The target is a bacterial DUF4031 domain-containing protein.

Target sequence: MSVYVDEPFMESRGKRWAHLTADSAEELHAFAELLGLLRQSFQTTPGKPWKDHYDVTESTRERAIGMGAIPESSKGGVERRSKARRQARERP

Starting antibody Fv, with heavy (H:) and light (L:) chains each numbered sequentially: VH: QVQLVQSGAEVKKPGASVKVSCKASGYTYTKYLMHWVRQAPGQGLEWMGWIIFVLGRTNFAQIFQGRVTLTRDTSISTAYMDLNRLKSDDTAVYYCARETMSFIGGKWIMNEVWGAGTTVTVSS VL: DIQMTQSPSSLSASVGDRVTITCQASQDVFDLLNWYQQQPGKAPKLLIYDASNLYTGVPSRFSGSGSGTDFTFTISSLQPEDIGTYYCQQGRRGYTFGGGTKLEIK

Folding the sequences together gives this model.
């Protein structure tokens, strides 16, 4: 079970942003709390658990890596999440 | 307020091992980092590693890889630092420090609590 | 590991003086840089976290600035209780401390 951060994907008002994701919601929320992120900043879409994430600034991303989060390329992150999407759709 | 209570001073011979404990008193919140930092007499601070208390996941400074083990017992709110194959230059004060972080009122708030330190003396 | 070069290693100043201490990181640490004070025989105390945030209860005469590799810690008007050794610490990778700056009052 692992926690991931992708490459920064967007710049907004002088900050670069990335996604914090995980293999499970439980680990995602636990790791986010360690980083000081509020639960209300959690991004989720009903019926699409592969989209679950927190948005993090570049410096929060670096803190996460220092705490054991796995950095992933944008391509690698898309592939991992696409696999999770296919698996979720194949379930009854 | 959380207090960190560390085990007592140790005197060891070269080649031995030492285990220092750090007990959190008060409320037991488990989603934090416990850092271990040492300071040799007259020297600066040296970070040894951390443990994520709730997960048990660890990370170590390179110079301590293979010699240091960090563990915890969640039932008694205690973290442990084991250092083996002791040398005379391992003589130091060993600190535990608990770090939590939260985002409140639009600002990052860090909370950090230090133990009083445990003196380990390694002499022949 | 990221190395931290702290300057000066020691300094002596008078009450009321402005004091400046610097740290340089061997690689980019973003704003993940803390400042500590340690008085003899005591555990370190956090003063500034993430380059510029004042820790709860720390007097406003203490401040920090910088990002990337170059960081500055300032005491705007030195007080007698500010003696001790000051350390920077990066929090990106390996949590490395600087070598320290021993501050004495003239």
């Amino acid at each position: 079970m692992s926690v991931y951060v992708d490459e920064p994907f967007m710049e907004s008002r002088g900050k670069r942003w990335a996604h914090l994701t995980a293999d499970s919601a439980e680990e995602l929320h636990a790791f986010a709390e360690l980083l000081g992120l509020l639960r209300q900043s959690f991004q989720t879409t009903p019926g699409k658990p592969w989209k679950d994430h927190y948005d993090v600034t570049e410096s929060t991303r670096e803190r996460a890596i220092g705490m054991g989060a796995i950095p992933e390329s944008s391509k690698g992150g898309v592939e991992r999440r696409s696999k999770a999407r296919r698996q979720a759709r194949e379930r009854p | 307020q959380v207090q960190l209570v560390q085990s007592g001073a140790e005197v060891k011979k070269p080649g031995a091992s030492v285990k220092v404990s750090c007990k959190a008193s008060g409320y037991t919140y488990t989603k934090y980092l416990m850092h271990w930092v040492r300071q040799a007499p007259g020297q600066g601070l040296e970070w040894m590693g951390w443990i994520i208390f709730v997960l048990g996941r660890t990370n170590f400074a390179q110079i301590f890889q293979g010699r240091v083990t960090l563990t915890r017992d969640t039932s008694i709110s205690t973290a442990y630092m084991d250092l083996n194959r002791l040398k005379s230059d391992d003589t130091a004060v060993y600190y535990c420090a608990r770090e939590t972080m939260s985002f409140i009122g639009g600002k990052w708030i860090m909370n950090e609590v230090w133990g009083a330190g445990t003196t380990v003396t390694v002499s022949s | 590991d990221i190395q931290m070069t702290q300057s000066p290693s020691s300094l002596s100043a008078s009450v009321g003086d402005r004091v400046t201490i610097t740290c340089q990181a061997s690689q980019d640490v973003f704003d993940l840089l803390n400042w500590y004070q340690q008085q003899p025989g005591k555990a370190p105390k956090l003063l500034i976290y993430d380059a510029s945030n004042l820790y709860t209860g720390v007097p406003s005469r203490f401040s920090g600035s910088g990002s990337g590799t170059d960081f500055t810690f300032t005491i705007s008007s030195l007080q007698p209780e500010d003696i001790g050794t000051y350390y920077c610490q990066q929090g990106r990778r390996g949590y490395t401390f600087g070598g320290g700056t021993k501050l004495e009052i003239k």

All structures and outcomes here are computed predictions, and none has been confirmed by experiment.

## Round 1: L:F30Y and L:L32S

Together, L:F30Y and L:L32S in CDR-L1 are predicted to weaken binding relative to the starting design, our first reference. One adds a hydroxyl to an aromatic ring, and the other makes a hydrophobic side chain small and polar. Neither design docks reliably, so contacts cannot explain the difference, and the reference stays.

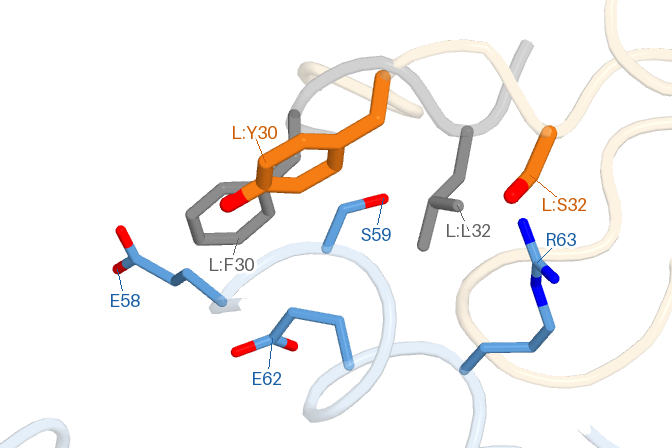
L:F30Y and L:L32S with target Glu58, Ser59, Glu62 and Arg63, showing old side chains in gray, new ones in orange and target residues in blue. Each close-up shows one of several predicted models, with close polar atoms joined by dashes; only those that persist from model to model count as bonds in the text.

## Round 2: H:S102D and H:F103T

The CDR-H3 mutations H:S102D and H:F103T give a poorer predicted binder and are dropped. The loop gains a negative charge and loses an aromatic ring, but with the pose still uncertain, neither change can be tied to a contact.

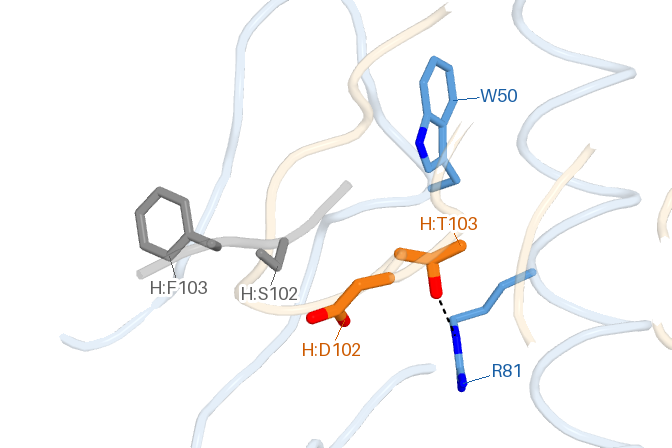
H:S102D and H:F103T with target Trp50 and Arg81, the old binder overlaid on the new pose.

## Round 3: L:F30L

With L:F30L alone, predicted affinity is lower. Leucine keeps this CDR-L1 position hydrophobic but lacks the broad, flat ring. That may matter, although there is no dependable pose to show why. L:Phe30 stays.

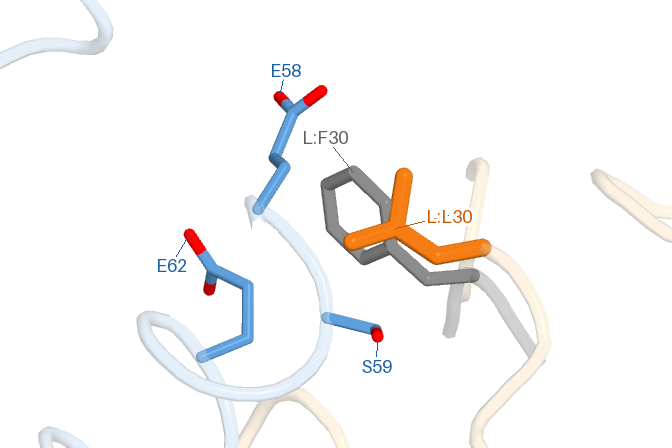
L:F30L with target Glu58, Ser59 and Glu62.

## Round 4: H:Y29N and H:Y32M

H:Y29N and H:Y32M leave predicted binding about the same. Replacing both CDR-H1 tyrosines, one with an amide and one with a flexible hydrophobic chain, does not settle the docking. The reference is unchanged.

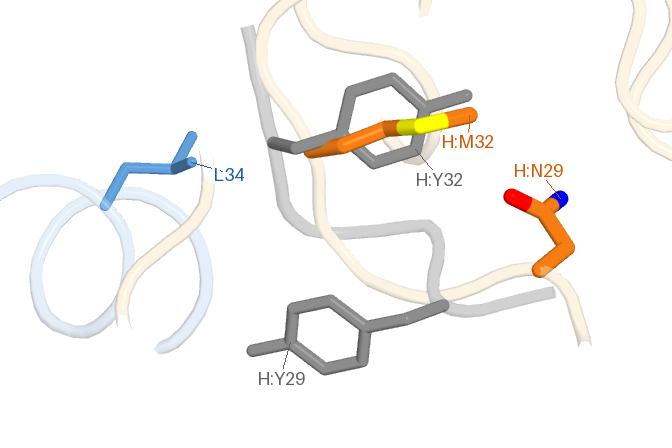
H:Y29N and H:Y32M with target Leu34, the old binder overlaid on the new pose.

## Round 5: H:K31V

H:K31V in CDR-H1 is predicted to strengthen binding and becomes the reference. A credible pose now appears, with H:Val31 resting against Ala30, Glu33 and Leu34 on a target helix.

Although lysine might seem a natural partner for a glutamate, the alanine and leucine make this patch largely nonpolar. An uncharged side chain can probably cover it without the cost of stripping water from a charge.

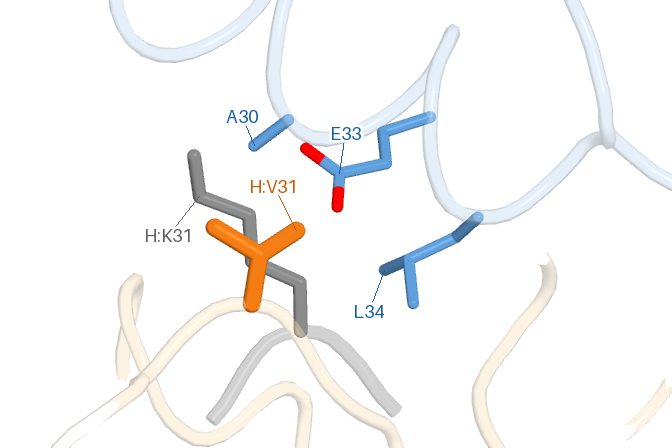
H:K31V with target Ala30, Glu33 and Leu34.

## Round 6: H:V54R

H:V54R in CDR-H2 comes out behind in the prediction. H:Val54 only grazes target Glu26 and Ala30, and with arginine the model no longer places the antibody reliably. The long, charged side chain may be hard to accommodate beside the helix, even with a glutamate nearby. Valine is retained.

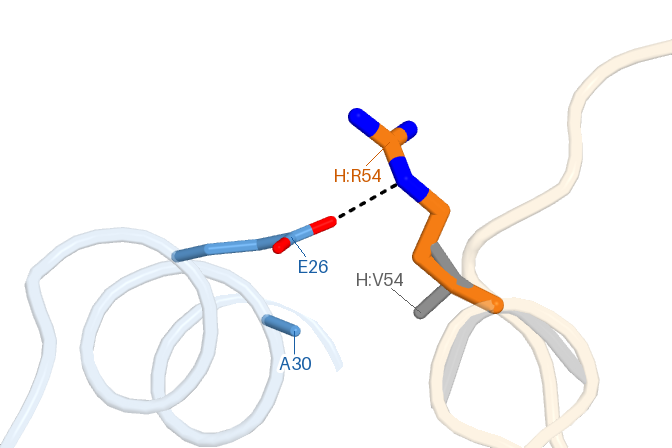
H:V54R with target Glu26 and Ala30.

## Round 7: H:M101H and H:W108V

Predicted affinity changes little with H:M101H and H:W108V in CDR-H3. H:Met101 lies against target Gly36, whereas histidine finds no lasting partner. H:Trp108 covers the target loop from Gly36 to Leu38 and hydrogen-bonds to the Gly36 backbone, while the smaller valine meets Leu35 instead.

Elsewhere, H:Leu33 moves from target Leu34 to Met67, H:Leu55 leaves Glu27 and Ala30, and L:Tyr95 gains a hydrogen bond to the Gly66 backbone. These gains and losses appear to offset each other, and the reference stays.

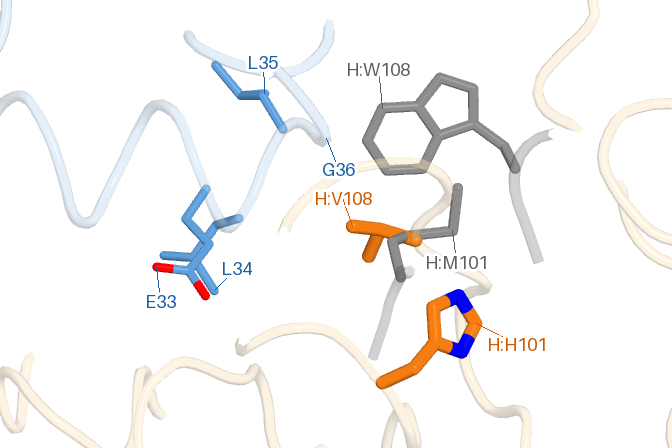
H:M101H and H:W108V with target Glu33, Leu34, Leu35 and Gly36, the old binder overlaid on the new pose.

## Round 8: H:V31A and H:M101L

Combining H:V31A with H:M101L is predicted to diminish binding. In the reference, H:Val31 covers target Ala30, Glu33 and Leu34, and H:Met101 touches Gly36. The variant has no trustworthy pose and is discarded. Alanine offers less surface and leucine is less flexible than methionine, but the loss cannot be assigned to either.

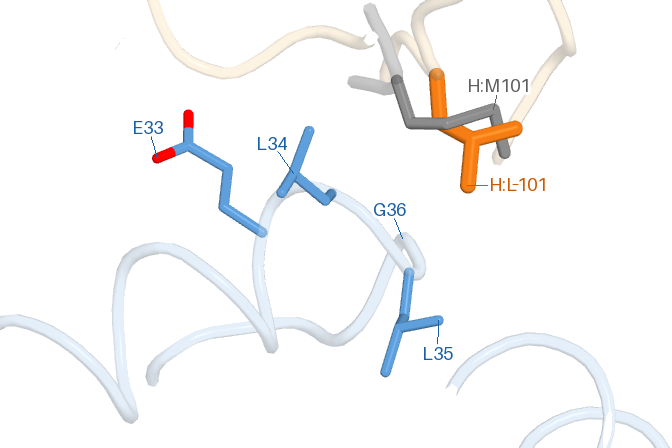
H:M101L with target Glu33, Leu34, Leu35 and Gly36.

## Round 9: H:L55F and H:R57K

H:L55F and H:R57K in CDR-H2 make a far better predicted binder, which becomes the reference. H:Leu55 lay along target Glu26, Glu27, Ala30 and Phe31. Phenylalanine keeps Glu27 and Phe31 and reaches Met1. H:Arg57 touched Phe31, formed a salt bridge with Glu27 and hydrogen-bonded to the Gly68 backbone; lysine instead leans on Met1 and Gly68.

H:Ile52 also shifts from target Phe31 to Met1, H:Leu33 moves from Leu34 to Met67, and H:Asn59 loses its hydrogen bond to the Gly66 backbone. Hydrophobic packing around Met1 plausibly outweighs the lost polar bonds, though the credit belongs to the pair.

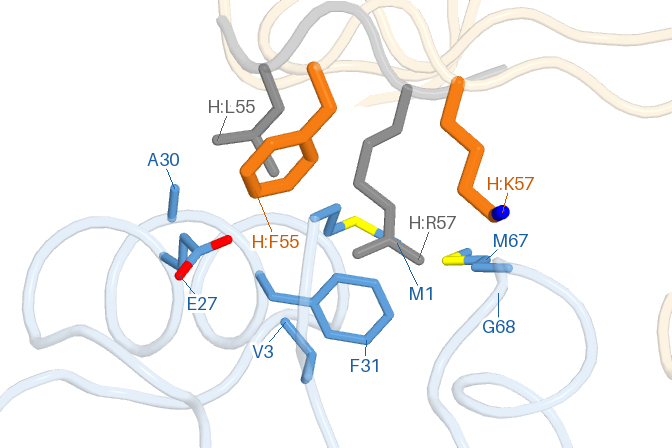
H:L55F and H:R57K with target Met1, Glu27, Phe31, Met67 and Gly68.

## Round 10: H:Y29S and H:W108L

Predicted affinity is higher with H:Y29S and H:W108L, and both are carried forward. In CDR-H1, tyrosine lay against target Glu33 and hydrogen-bonded to it, while serine merely brushes it. In CDR-H3, leucine keeps the tryptophan's contact with Gly36 but gives up Leu37 and Leu38. H:Met101 also loses Gly36.

These losses do not explain the gain. Smaller side chains may let the loops settle more easily, but that is conjecture.

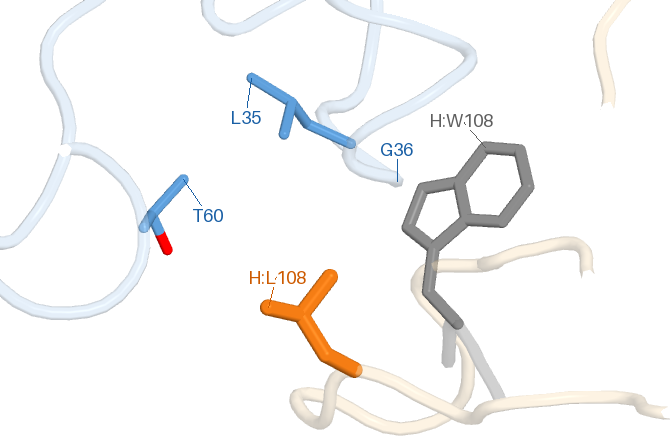
H:W108L with target Leu35, Gly36 and Thr60, the old binder overlaid on the new pose.

## Round 11: H:S29N and H:M101Y

H:S29N with H:M101Y has little effect on predicted binding, so the reference holds. Asparagine, like serine, only skims target Glu33. Tyrosine keeps the methionine's contact with Leu35 and extends to Gly36, and H:Val31 picks up Ala30. However, H:Ile52 loses target Met67 and H:Phe55 loses Phe31, so packing seems to be redistributed without net benefit.

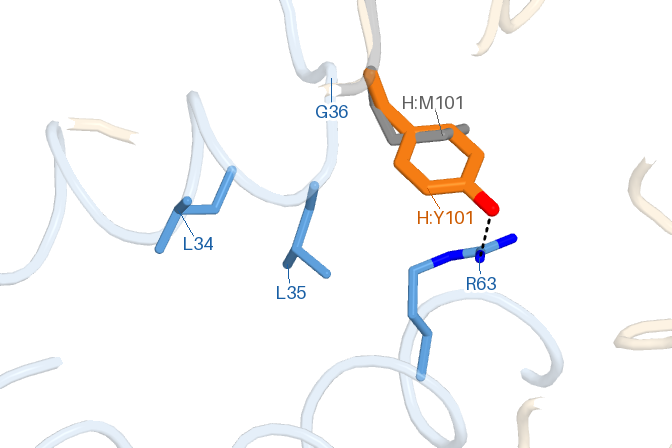
H:M101Y with target Leu34, Leu35, Gly36 and Arg63.

## Round 12: H:S29G, H:F55Y and L:L32Q

H:S29G, H:F55Y and L:L32Q together are predicted to weaken binding sharply, and none is kept. Glycine gives up a marginal contact with target Glu33. H:Phe55 nestles among Met1, Glu27, Ala30 and Phe31, whereas tyrosine packs only against Met1 and hydrogen-bonds to the Glu27 backbone. L:Leu32 spans Glu62 and Arg63, but glutamine retains just Arg63.

The disruption spreads: H:Ile52 leaves target Met67, L:Phe30 leaves Glu58, and L:Arg93 loses its salt bridge to Glu62. Adding polar groups at two packing sites is a likely cause, although their shares cannot be separated.

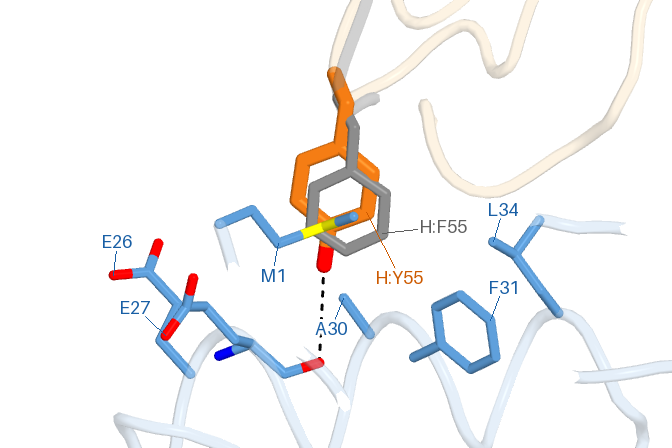
H:F55Y with target Met1, Glu27, Ala30 and Phe31.

## Round 13: H:V31A and L:L32I

The pair H:V31A and L:L32I comes out level in the prediction and is not adopted. Alanine still touches target Glu33 and Leu34, and isoleucine still covers Glu62 and Arg63. H:Ser29 gains a hydrogen bond to Glu33 and H:Val54 meets Ala30, while L:Phe30 loses Glu58.

Both sites seem to tolerate a different nonpolar shape. Since H:V31A also appeared in round 8, its effect may depend on the surrounding sequence.

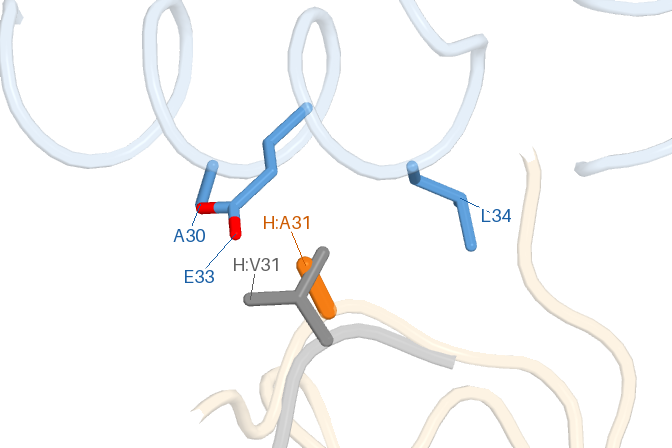
H:V31A with target Ala30, Glu33 and Leu34.

## Round 14: H:E99Q, L:G91L and L:G94Y

H:E99Q in CDR-H3, with L:G91L and L:G94Y in CDR-L3, is predicted to boost binding, and this variant becomes the reference. The mutated residues do little directly. H:Glu99 grazed target Arg63 and Met67, and glutamine grazes only Met67. Neither glycine had a stable contact; L:Leu91 now just reaches Arg63, while L:Tyr94 has no consistent partner.

The larger changes are nearby. H:Trp50 and L:Tyr95 both gain hydrogen bonds to the target Gly66 backbone, and H:Trp50 settles against Gly68, although H:Ile52 loses Met67. Replacing flexible glycines or removing a charge may help position these neighbors, but no single mutation can be credited.

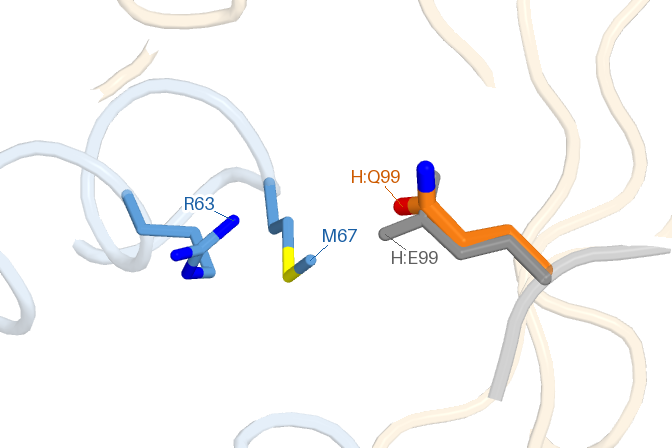
H:E99Q with target Arg63 and Met67.

## Round 15: H:M101L and H:F103N

With H:M101L and H:F103N, predicted affinity is essentially unchanged, as is the reference. Leucine preserves the contact with target Leu35 and adds Arg63. Asparagine touches Leu38, as phenylalanine did, suggesting that this contact does not require an aromatic ring.

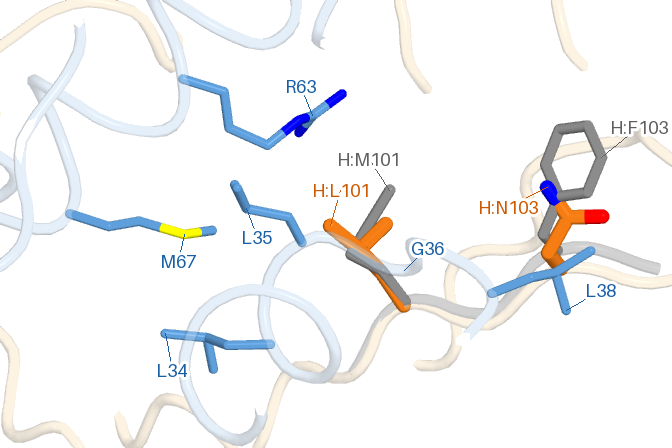
H:M101L and H:F103N with target Leu35, Leu38 and Arg63.

## Round 16: H:W50P, H:S102A and L:R93L

A poorer predicted binder results from H:W50P, H:S102A and L:R93L, so they are set aside. In CDR-H2, H:Trp50 covers target Met67 and Gly68 and hydrogen-bonds to the Gly66 backbone, all of which proline loses. In CDR-L3, L:Arg93 binds Glu62 through a salt bridge and a backbone hydrogen bond and lies against Ile65; leucine only brushes Gly66. Alanine, like H:Ser102, scarcely meets Gly36.

L:Tyr95 also loses its bond to target Gly66, and H:Lys57 leaves Gly68. New contacts from H:Asn59 to Gly68 and H:Ile52 to Phe31 apparently cannot compensate. The likeliest explanation is that proline and leucine cannot donate side-chain hydrogen bonds to the exposed carbonyls at the end of this target helix.

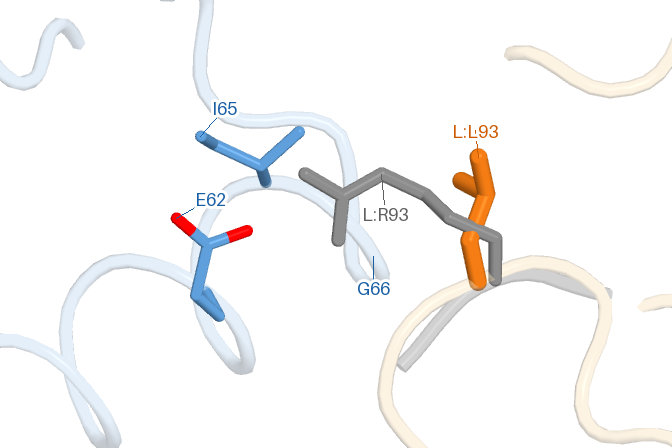
L:R93L with target Glu62, Ile65 and Gly66.

## Round 17: H:V31L, H:S102T and H:N111K

H:V31L, H:S102T and H:N111K neither raise nor lower predicted affinity appreciably, and the reference stays. H:Leu31 keeps target Glu33 and trades Leu34 for Ala30, while H:Phe55 takes up Leu34, so the patch remains covered. In CDR-H3, threonine touches Gly36 as lightly as serine did, and neither asparagine nor lysine at H:111 engages the target steadily.

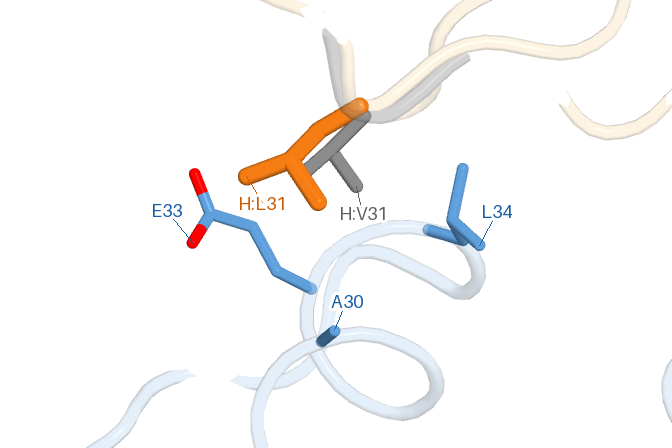
H:V31L with target Ala30, Glu33 and Leu34.

## The resulting design

The best design is the reference from round 14, a far better predicted binder than the start, with a confidently modelled interface. It carries H:Y29S, H:K31V, H:L55F, H:R57K, H:E99Q, H:W108L, L:G91L and L:G94Y.

Its sequence is: VH: QVQLVQSGAEVKKPGASVKVSCKASGYTSTVYLMHWVRQAPGQGLEWMGWIIFVFGKTNFAQIFQGRVTLTRDTSISTAYMDLNRLKSDDTAVYYCARQTMSFIGGKLIMNEVWGAGTTVTVSS VL: DIQMTQSPSSLSASVGDRVTITCQASQDVFDLLNWYQQQPGKAPKLLIYDASNLYTGVPSRFSGSGSGTDFTFTISSLQPEDIGTYYCQQLRRYYTFGGGTKLEIK

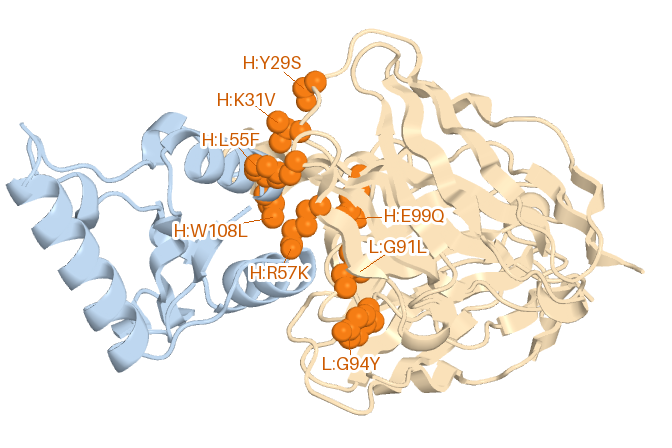
The final complex, with the target in pale blue, the binder in pale orange and side chains that differ from the start as orange spheres.

## What this target wants

The predictions favor nonpolar heavy-chain packing on the target surface formed by Met1, Ala30, Phe31, Leu34 and Met67. H:31 suits an uncharged aliphatic residue: valine is preferred to lysine, and alanine and leucine are tolerated in combination once the pose is established. H:Phe55, H:Ile52, H:Leu33 and the hydrocarbon stem of H:Lys57 complete this patch.

On the target helix running from Glu58 to Met67, the favored design mixes packing with polar bonds. L:Phe30 and a hydrophobic L:32 lie against the side chains of Glu58, Glu62 and Arg63. L:Arg92 and L:Arg93 pair with target Glu62, L:Asp50 pairs with Arg63, and L:Asp31 hydrogen-bonds to Ser59, though of these only L:Arg93 was varied. H:Trp50 and L:Tyr95 supply hydrogen bonds to the Gly66 backbone. The CDR-H3 contacts with target Leu35, Gly36 and Leu38 appear more forgiving of side-chain identity.

The predictions disfavor arginine at H:54, as well as combinations that add polarity at H:55 and L:32 or remove the hydrogen-bond donors at H:50 and L:93. They do not consistently reward extra bulk or an added hydrogen bond, so each new contact should be weighed against what its neighbors lose.